Designing a minibinder for a TF-B3 domain-containing protein

A phenylalanine just past the end of an exposed strand marks this site, where the strand meets a neighboring patch of helices. The target is a TF-B3 domain-containing protein from Amygdaloideae, possibly one domain of it, and the binder has 67 residues. All structures and binding effects here are computed, with nothing measured in the laboratory.

Target sequence: MAVSMKKTFYYNFFPTKAEEQEEEKKGGGSSGEKQISRVLIEMHDFPDNQPPLLLKRTDPRGIIKAVSVSEIQMGILFFSFSETFEHIFRHWTLDEVNLVISGYNKFHVLVKDVTDHEETEYRSDRIFFQRLQNDEFYILGCLDVIRNRYLSAGDEIGLAWERDRNGTGMFLFKLLSRSKRAPANIMF

Starting binder: MIEKIIEELLRDPSPVRDAFTKAVIKARPEGYTEVPFEINGIPLKLIVEETPDNTLRVFLKIEIDED

This is the structural model for those sequences.
Amino acid sequence: MAVSMKKTFYYNFFPTKAEEQEEEKKGGGSSGEKQISRVLIEMHDFPDNQPPLLLKRTDPRGIIKAVSVSEIQMGILFFSFSETFEHIFRHWTLDEVNLVISGYNKFHVLVKDVTDHEETEYRSDRIFFQRLQNDEFYILGCLDVIRNRYLSAGDEIGLAWERDRNGTGMFLFKLLSRSKRAPANIMF
Amino acid sequence: MIEKIIEELLRDPSPVRDAFTKAVIKARPEGYTEVPFEINGIPLKLIVEETPDNTLRVFLKIEIDED
Repeated sequence: MAVSMKKTFYYNFFPTKAEEQEEEKKGGGSSGEKQISRVLIEMHDFPDNQPPLLLKRTDPRGIIKAVSVSEIQMGILFFSFSETFEHIFRHWTLDEVNLVISGYNKFHVLVKDVTDHEETEYRSDRIFFQRLQNDEFYILGCLDVIRNRYLSAGDEIGLAWERDRNGTGMFLFKLLSRSKRAPANIMF
Repeated sequence: MIEKIIEELLRDPSPVRDAFTKAVIKARPEGYTEVPFEINGIPLKLIVEETPDNTLRVFLKIEIDED
């Protein structure tokens, strides 16, 4: 004769900083075994422990990637579902996510280049975020940024989403490092 | 068991992708939905909920029987 108990666990995909801190402080929590309870299990995208960086690539909530030849040629940046889910959708409204996911619509966005103090902003019909039907990739159309920064294959960039004081959402773009390759002036 | 489920969530492509797509579509207009799916034959639920400040909360609900 077996006594059956149920435990319910919730894995939180998008924990806030407050929730992460609260879980860290619960090292000696007093909980009853008899209680069916909601338990938050938090998973981090990246290690929280970051060294002081002269070049802060991103906090744990940003995307870091090396740019490919194909991305340069097409004027777009590719992102996986996992990258988009963990670093972009977690900051979006339901309507914004739905616009991109269900209709394969172009979501026209602001991109702010924060590599240097100029903080150049890009907003046009050529700047958009979109879900691709094949292979379930997402893209950021950003030809103007690629051109103005003279990006080459192997250059490393950072991308993060932010909202300003007015609630206006934007991508923050940062050129993190250049490839060591000799400048190849491939005509586009 | 939970550790194995969590490990599968970290795979690329994520097994949560289709459930999340369905949940996002179904969450309108209520701002809350639960969508069943499986990882390695284990039935789970993905929960999508819109917060009062119009962002998303996404949870995986896991029930374990303790015999």

That phenylalanine is the target's F13. The binder's third strand pairs with the target backbone from M5 to F13, while its second helix faces the target's F81, V97, N98 and I101. Changes always name binder residues. Each variant is compared with the baseline, the best design so far.

Variant 1. What happens when E50W, in the second strand, joins L60W, in the third? Prediction: binding weakens greatly. E50 touches the target's L94; W50 also reaches T93 and V97 and hydrogen-bonds to the W92 backbone. W60 keeps the backbone bond to the target's Y11 and the contact with F13, and adds packing against Y11. However, binder L56 leaves L94 and binder L9 leaves Y11. The large rings may displace their neighbors, though neither can be blamed alone.

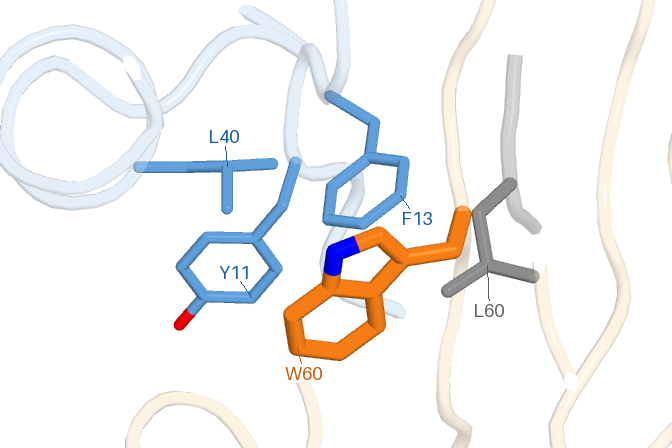
L60W beside the target's Y11, F13 and L40, with the old side chain gray, the new one orange and target residues blue. The close-ups each come from a single predicted structure, whose polar contacts are dashed; some don't hold up in repeat predictions, and the text doesn't count them.

Variant 2. How does E63T, in the third strand, fare? Prediction: binding is about the same. E63 only grazes the target's K7 and T8, whereas T63 rests against K6, and binder I64 loses contact with F9. Despite the nearby lysines, the negative charge seems to contribute little.

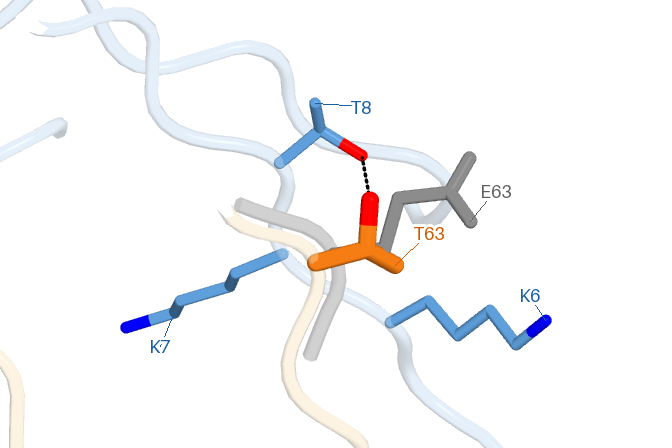
E63T with the target's K6, K7 and T8.

Variant 3. What follows from L56G, early in the third strand? Prediction: the variant is far inferior by the score. L56 lies against the target's L94, while glycine hardly reaches T16, W92 or L94. Binder V48 picks up L94, but contacts elsewhere fall away, including the backbone bond from position 24 to N98. Removing leucine probably leaves a hydrophobic gap, and glycine may also loosen the strand.

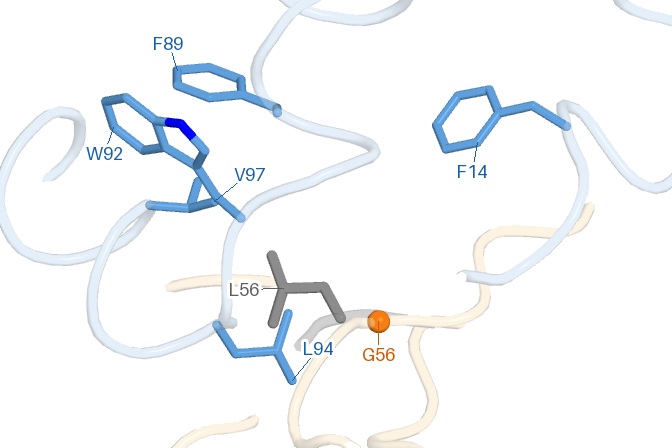
L56G with the target's F14, F89, W92, L94 and V97.

Variant 4. What do V24A, in the second helix, and R28K, in the following loop, do together? Prediction: they make no clear difference. A24 keeps the backbone bond to the target's N98 but gives up valine's packing against V97 and N98. K28 loses arginine's salt bridge to D95 and only brushes L94 and N98. The contacts do not explain why these losses cost so little.

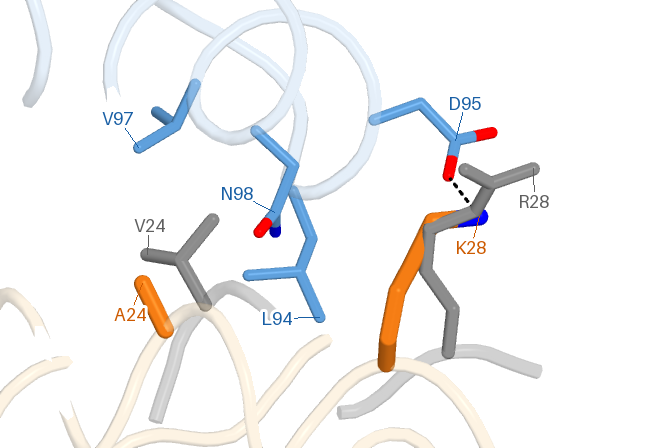
V24A and R28K with the target's L94, D95, V97 and N98.

Variant 5. How does I6L, in the first helix, combine with I47T, in the second strand? Prediction: the variant roughly matches the baseline. L6 still meets the target's Y11 and adds L55, while T47 drops isoleucine's contact with Y10. Either both changes are minor or they offset each other.

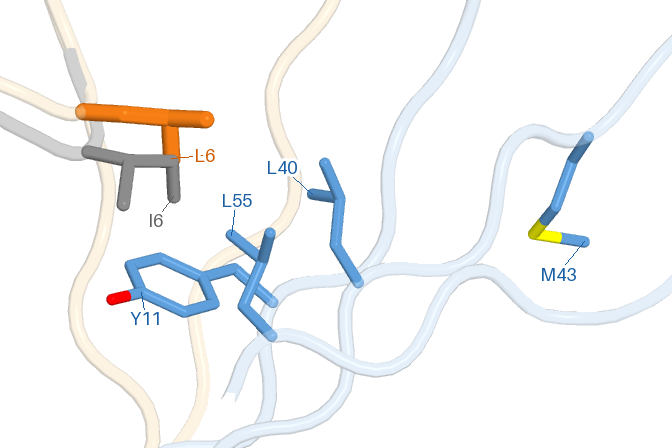
I6L with the target's Y11, L40, M43 and L55.

Variant 6. What about I6F alone? Prediction: binding stays about level. The ring retains the target's Y11 and extends to L53 and L55, while binder L9 loses Y11. This position appears to accept various hydrophobic shapes without rewarding extra size.

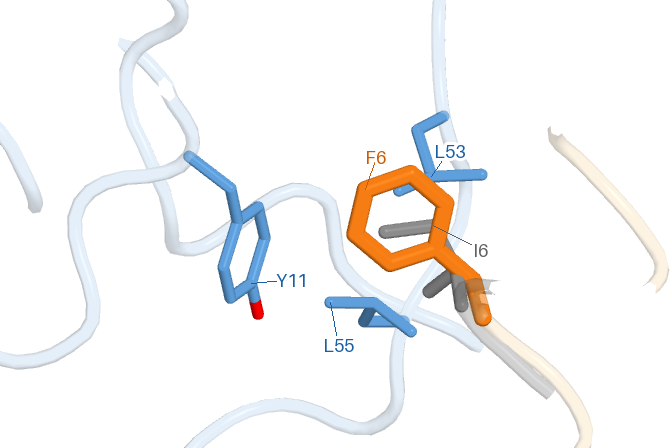
I6F with the target's Y11, L53 and L55, the old binder laid onto the new pose.

Variant 7. What results from pairing I6L with S14W, at the start of the second helix? Prediction: there is little change in silico. L6 touches the target's Y11 as isoleucine does. W14 trades serine's contact with F81 for one with E136, an acidic residue that probably offers the ring little hydrophobic surface.

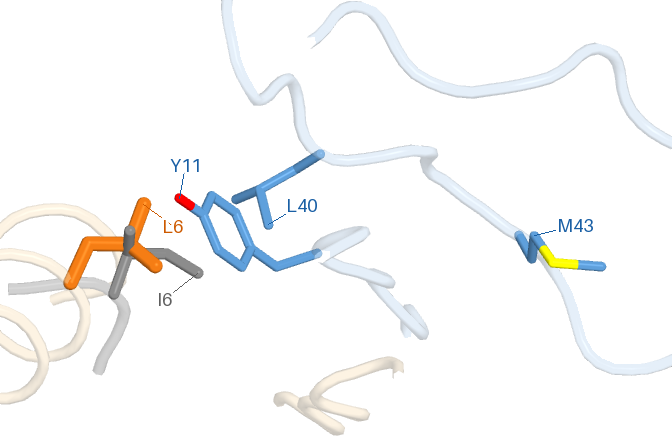
I6L with the target's Y11, L40 and M43.

Variant 8. How do T51Q and N54G, around the turn between the second and third strands, affect binding? Prediction: the variant binds better and becomes the baseline, carrying both changes forward. Neither residue at position 51 has a lasting target contact. N54 lies against the target's T93, whereas G54 forms a backbone-to-backbone hydrogen bond with L94. Glycine may let the turn approach more closely, but its effect is not separated from that of T51Q.

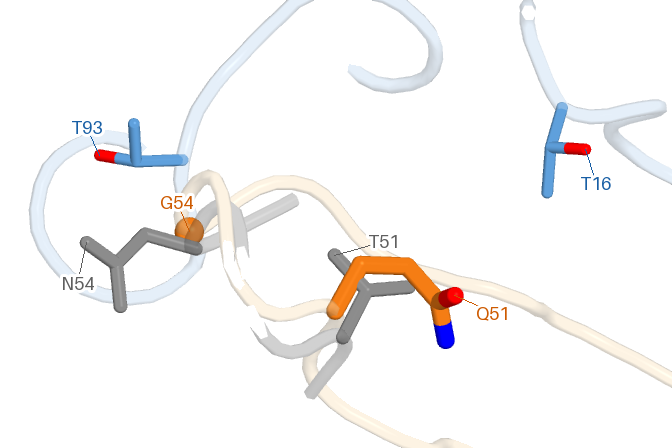
N54G and T51Q with the target's T16 and T93.

Variant 9. What happens with R28E in the loop and G54W at the turn? Prediction: the variant underperforms badly in silico. E28 loses both the salt bridge to the target's D95 and the contact with L94. W54 only skims W92, T93 and L94, without glycine's backbone bond, and binder R57 loses its salt bridge to E19. Repulsion from D95, crowding at the turn, or both could be responsible.

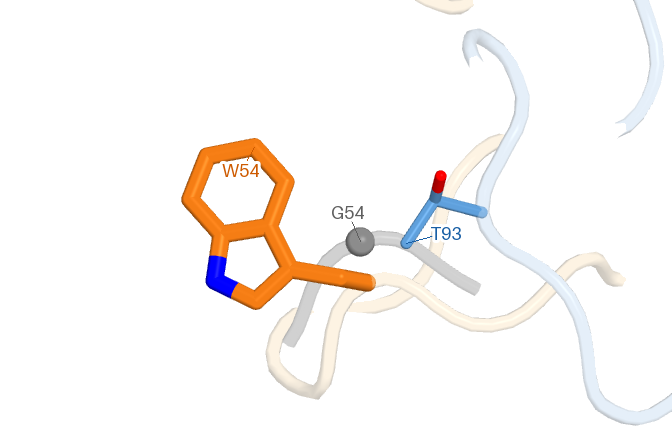
G54W with the target's T93.

Variant 10. What is the effect of V16I and T21W, both in the second helix? Prediction: binding barely shifts. I16 firms up valine's faint contact with the target's F13, while W21 meets I101 just as threonine does. Binder S14 loses F81. The added bulk seems to be accommodated without finding much new surface.

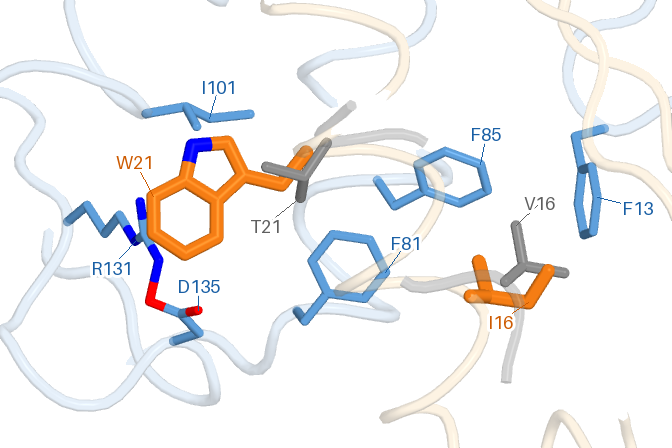
T21W and V16I with the target's F13, F81, I101, R131 and D135.

Variant 11. How do the strand changes E50M and K61Q compare with the baseline? Prediction: the score is essentially unchanged. M50 preserves the contact with the target's L94, and Q61 those with T8 and Y10. Both replace a charged side chain with a flexible neutral one, suggesting that these contacts depend little on charge.

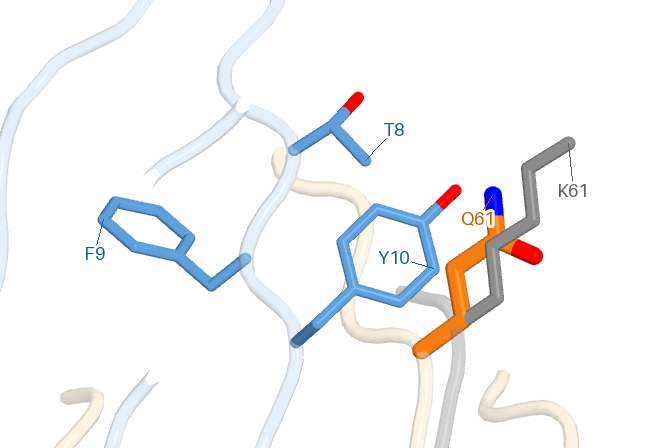
K61Q with the target's T8, F9 and Y10.

Variant 12. What comes of combining R17K and V24A in the second helix? Prediction: the variant binds much worse. K17 keeps the target's F81 but loses arginine's contact with E136. A24 makes a backbone bond to N98 but loses valine's packing against V97, N98 and I101. Since V24A is tolerated in variant 4, suspicion falls on R17K, although the baseline and accompanying change differ there.

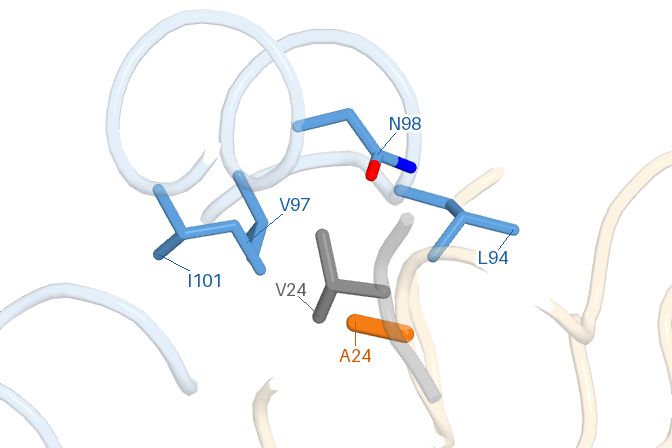
V24A with the target's L94, V97, N98 and I101.

Variant 13. Where do F20D, in the second helix, and F59W, in the third strand, lead? Prediction: the variant is greatly inferior by the score. In the baseline, F20 nestles among the target's F81, F85, F89, V97 and I101, and F59 touches N12. The variant cannot be placed reliably, so its contacts are unknown. Putting a charge into that hydrophobic pocket is the likelier cause, but F59W may contribute.

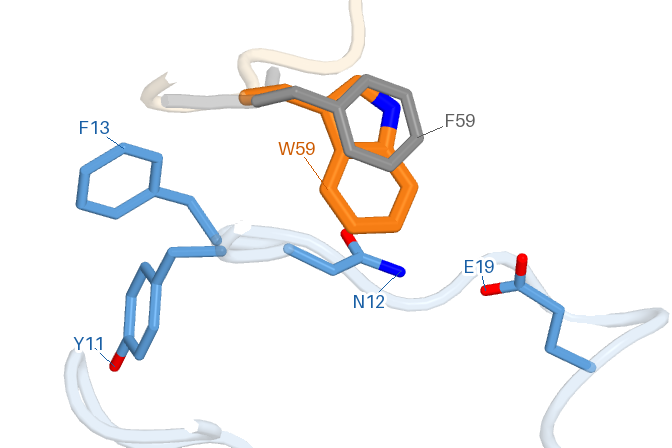
F59W with the target's Y11, N12, F13 and E19, the variant laid onto the earlier design's pose.

Variant 14. What do the strand changes E50K and F59H bring? Prediction: binding is comparable to the baseline. K50 still touches the target's L94, and H59 still touches N12. Binder R28 moves from L94 and D95 to N98. Position 50 seems indifferent to the sign of its charge, and the polar N12 appears to accept a more polar ring.

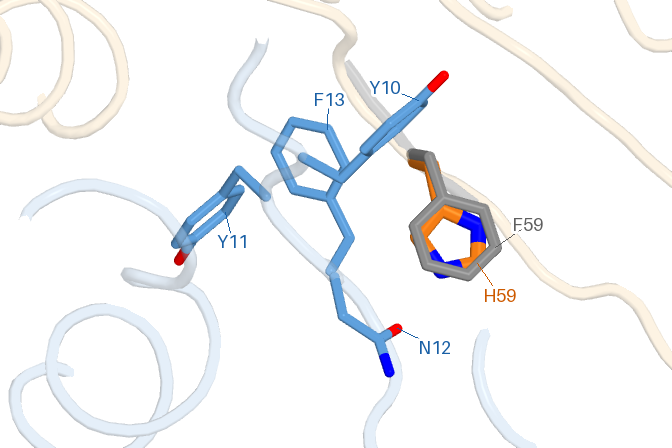
F59H with the target's Y10, Y11, N12 and F13.

Variant 15. How does V24I, in the second helix, perform alone? Prediction: it strengthens binding and joins the baseline. Like valine, isoleucine contacts the target's V97, N98 and I101, and the backbone bond to N98 seen in some earlier designs returns. With the packing partners unchanged, the extra carbon probably helps by filling the space against this helix more snugly.

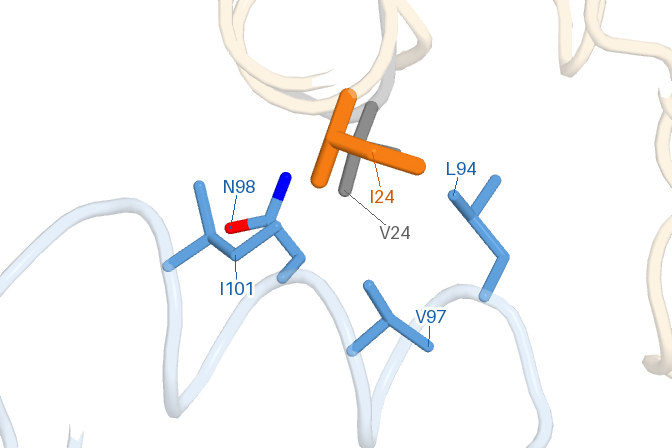
V24I with the target's L94, V97, N98 and I101.

Variant 16. What does R57K, in the third strand, do? Prediction: binding is nearly unaffected. R57 forms a salt bridge with the target's E19, while K57 has no persistent target contact. The bridge may be worth little, as is common for charge pairs exposed to water, or lysine may retain some attraction at a distance.

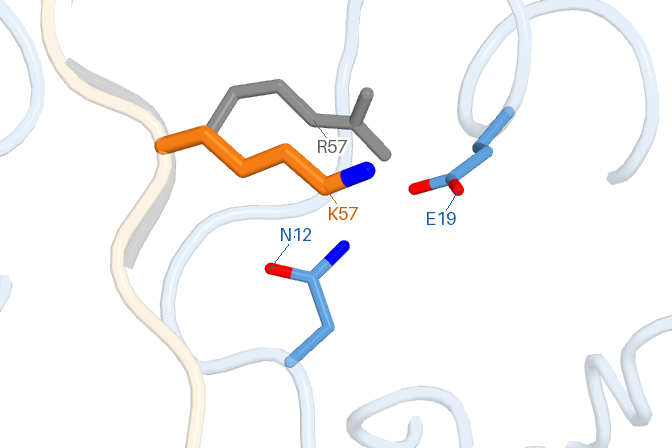
R57K with the target's N12 and E19.

Variant 17. What is the effect of R17Y, in the second helix? Prediction: binding weakens sharply. R17 spans the target's F81 and D135. Y17 keeps F81, adds F85 and hydrogen-bonds to S82, but leaves D135. Here and with lysine in variant 12, contact with the acidic D135–E136 loop disappears. Arginine's reach and broad charged tip may suit that loop in a way that extra aromatic packing cannot replace.

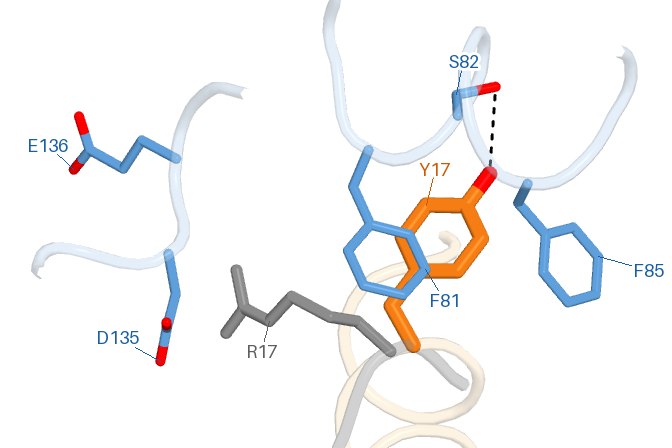
R17Y with the target's F81, S82, F85, D135 and E136.

The best design overall is variant 15, which carries V24I, T51Q and N54G. It is predicted to bind better than the starting design, and its interface is modelled with confidence.

Final binder: MIEKIIEELLRDPSPVRDAFTKAIIKARPEGYTEVPFEINGIPLKLIVEEQPDGTLRVFLKIEIDED

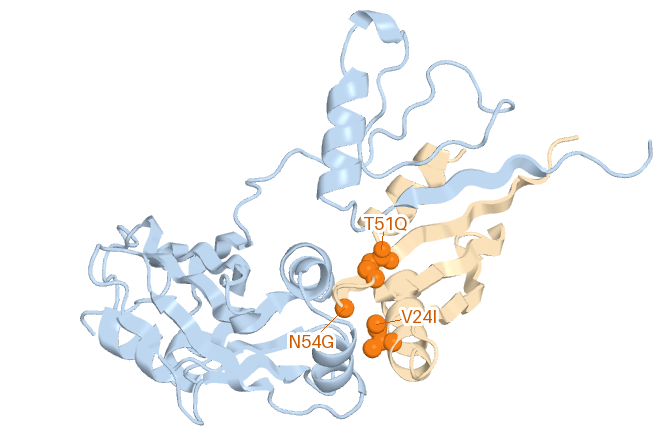
The final complex, with the target pale blue, the binder pale orange and side chains that differ from the start shown as orange spheres.

The predictions favor a binder that pairs a strand with the target's M5 to F13 segment, through binder V58, L60, I62, I64 and E66, and covers the adjacent helices with well-fitted hydrophobic side chains. On the binder, that means phenylalanine at 20 in the pocket around the target's F81, F85 and F89, isoleucine at 24 against V97 and I101, and leucine at 56 against L94. They also favor arginine at 17 facing the acidic loop, and glycine at 54 together with glutamine at 51. Binder positions 6, 14, 16, 21, 47, 57, 61 and 63 accept the alternatives tried, as does 50 with methionine or lysine.

The clearest changes to avoid are L56G and R17Y, each predicted to be very costly alone. Paired changes also argue against a charge at 20, lysine at 17, an acid at 28 facing the target's D95, and tryptophan at 50, 54, 59 or 60, though their individual shares are unresolved. In these models, the target rewards a close fit more than added bulk or additional contacts.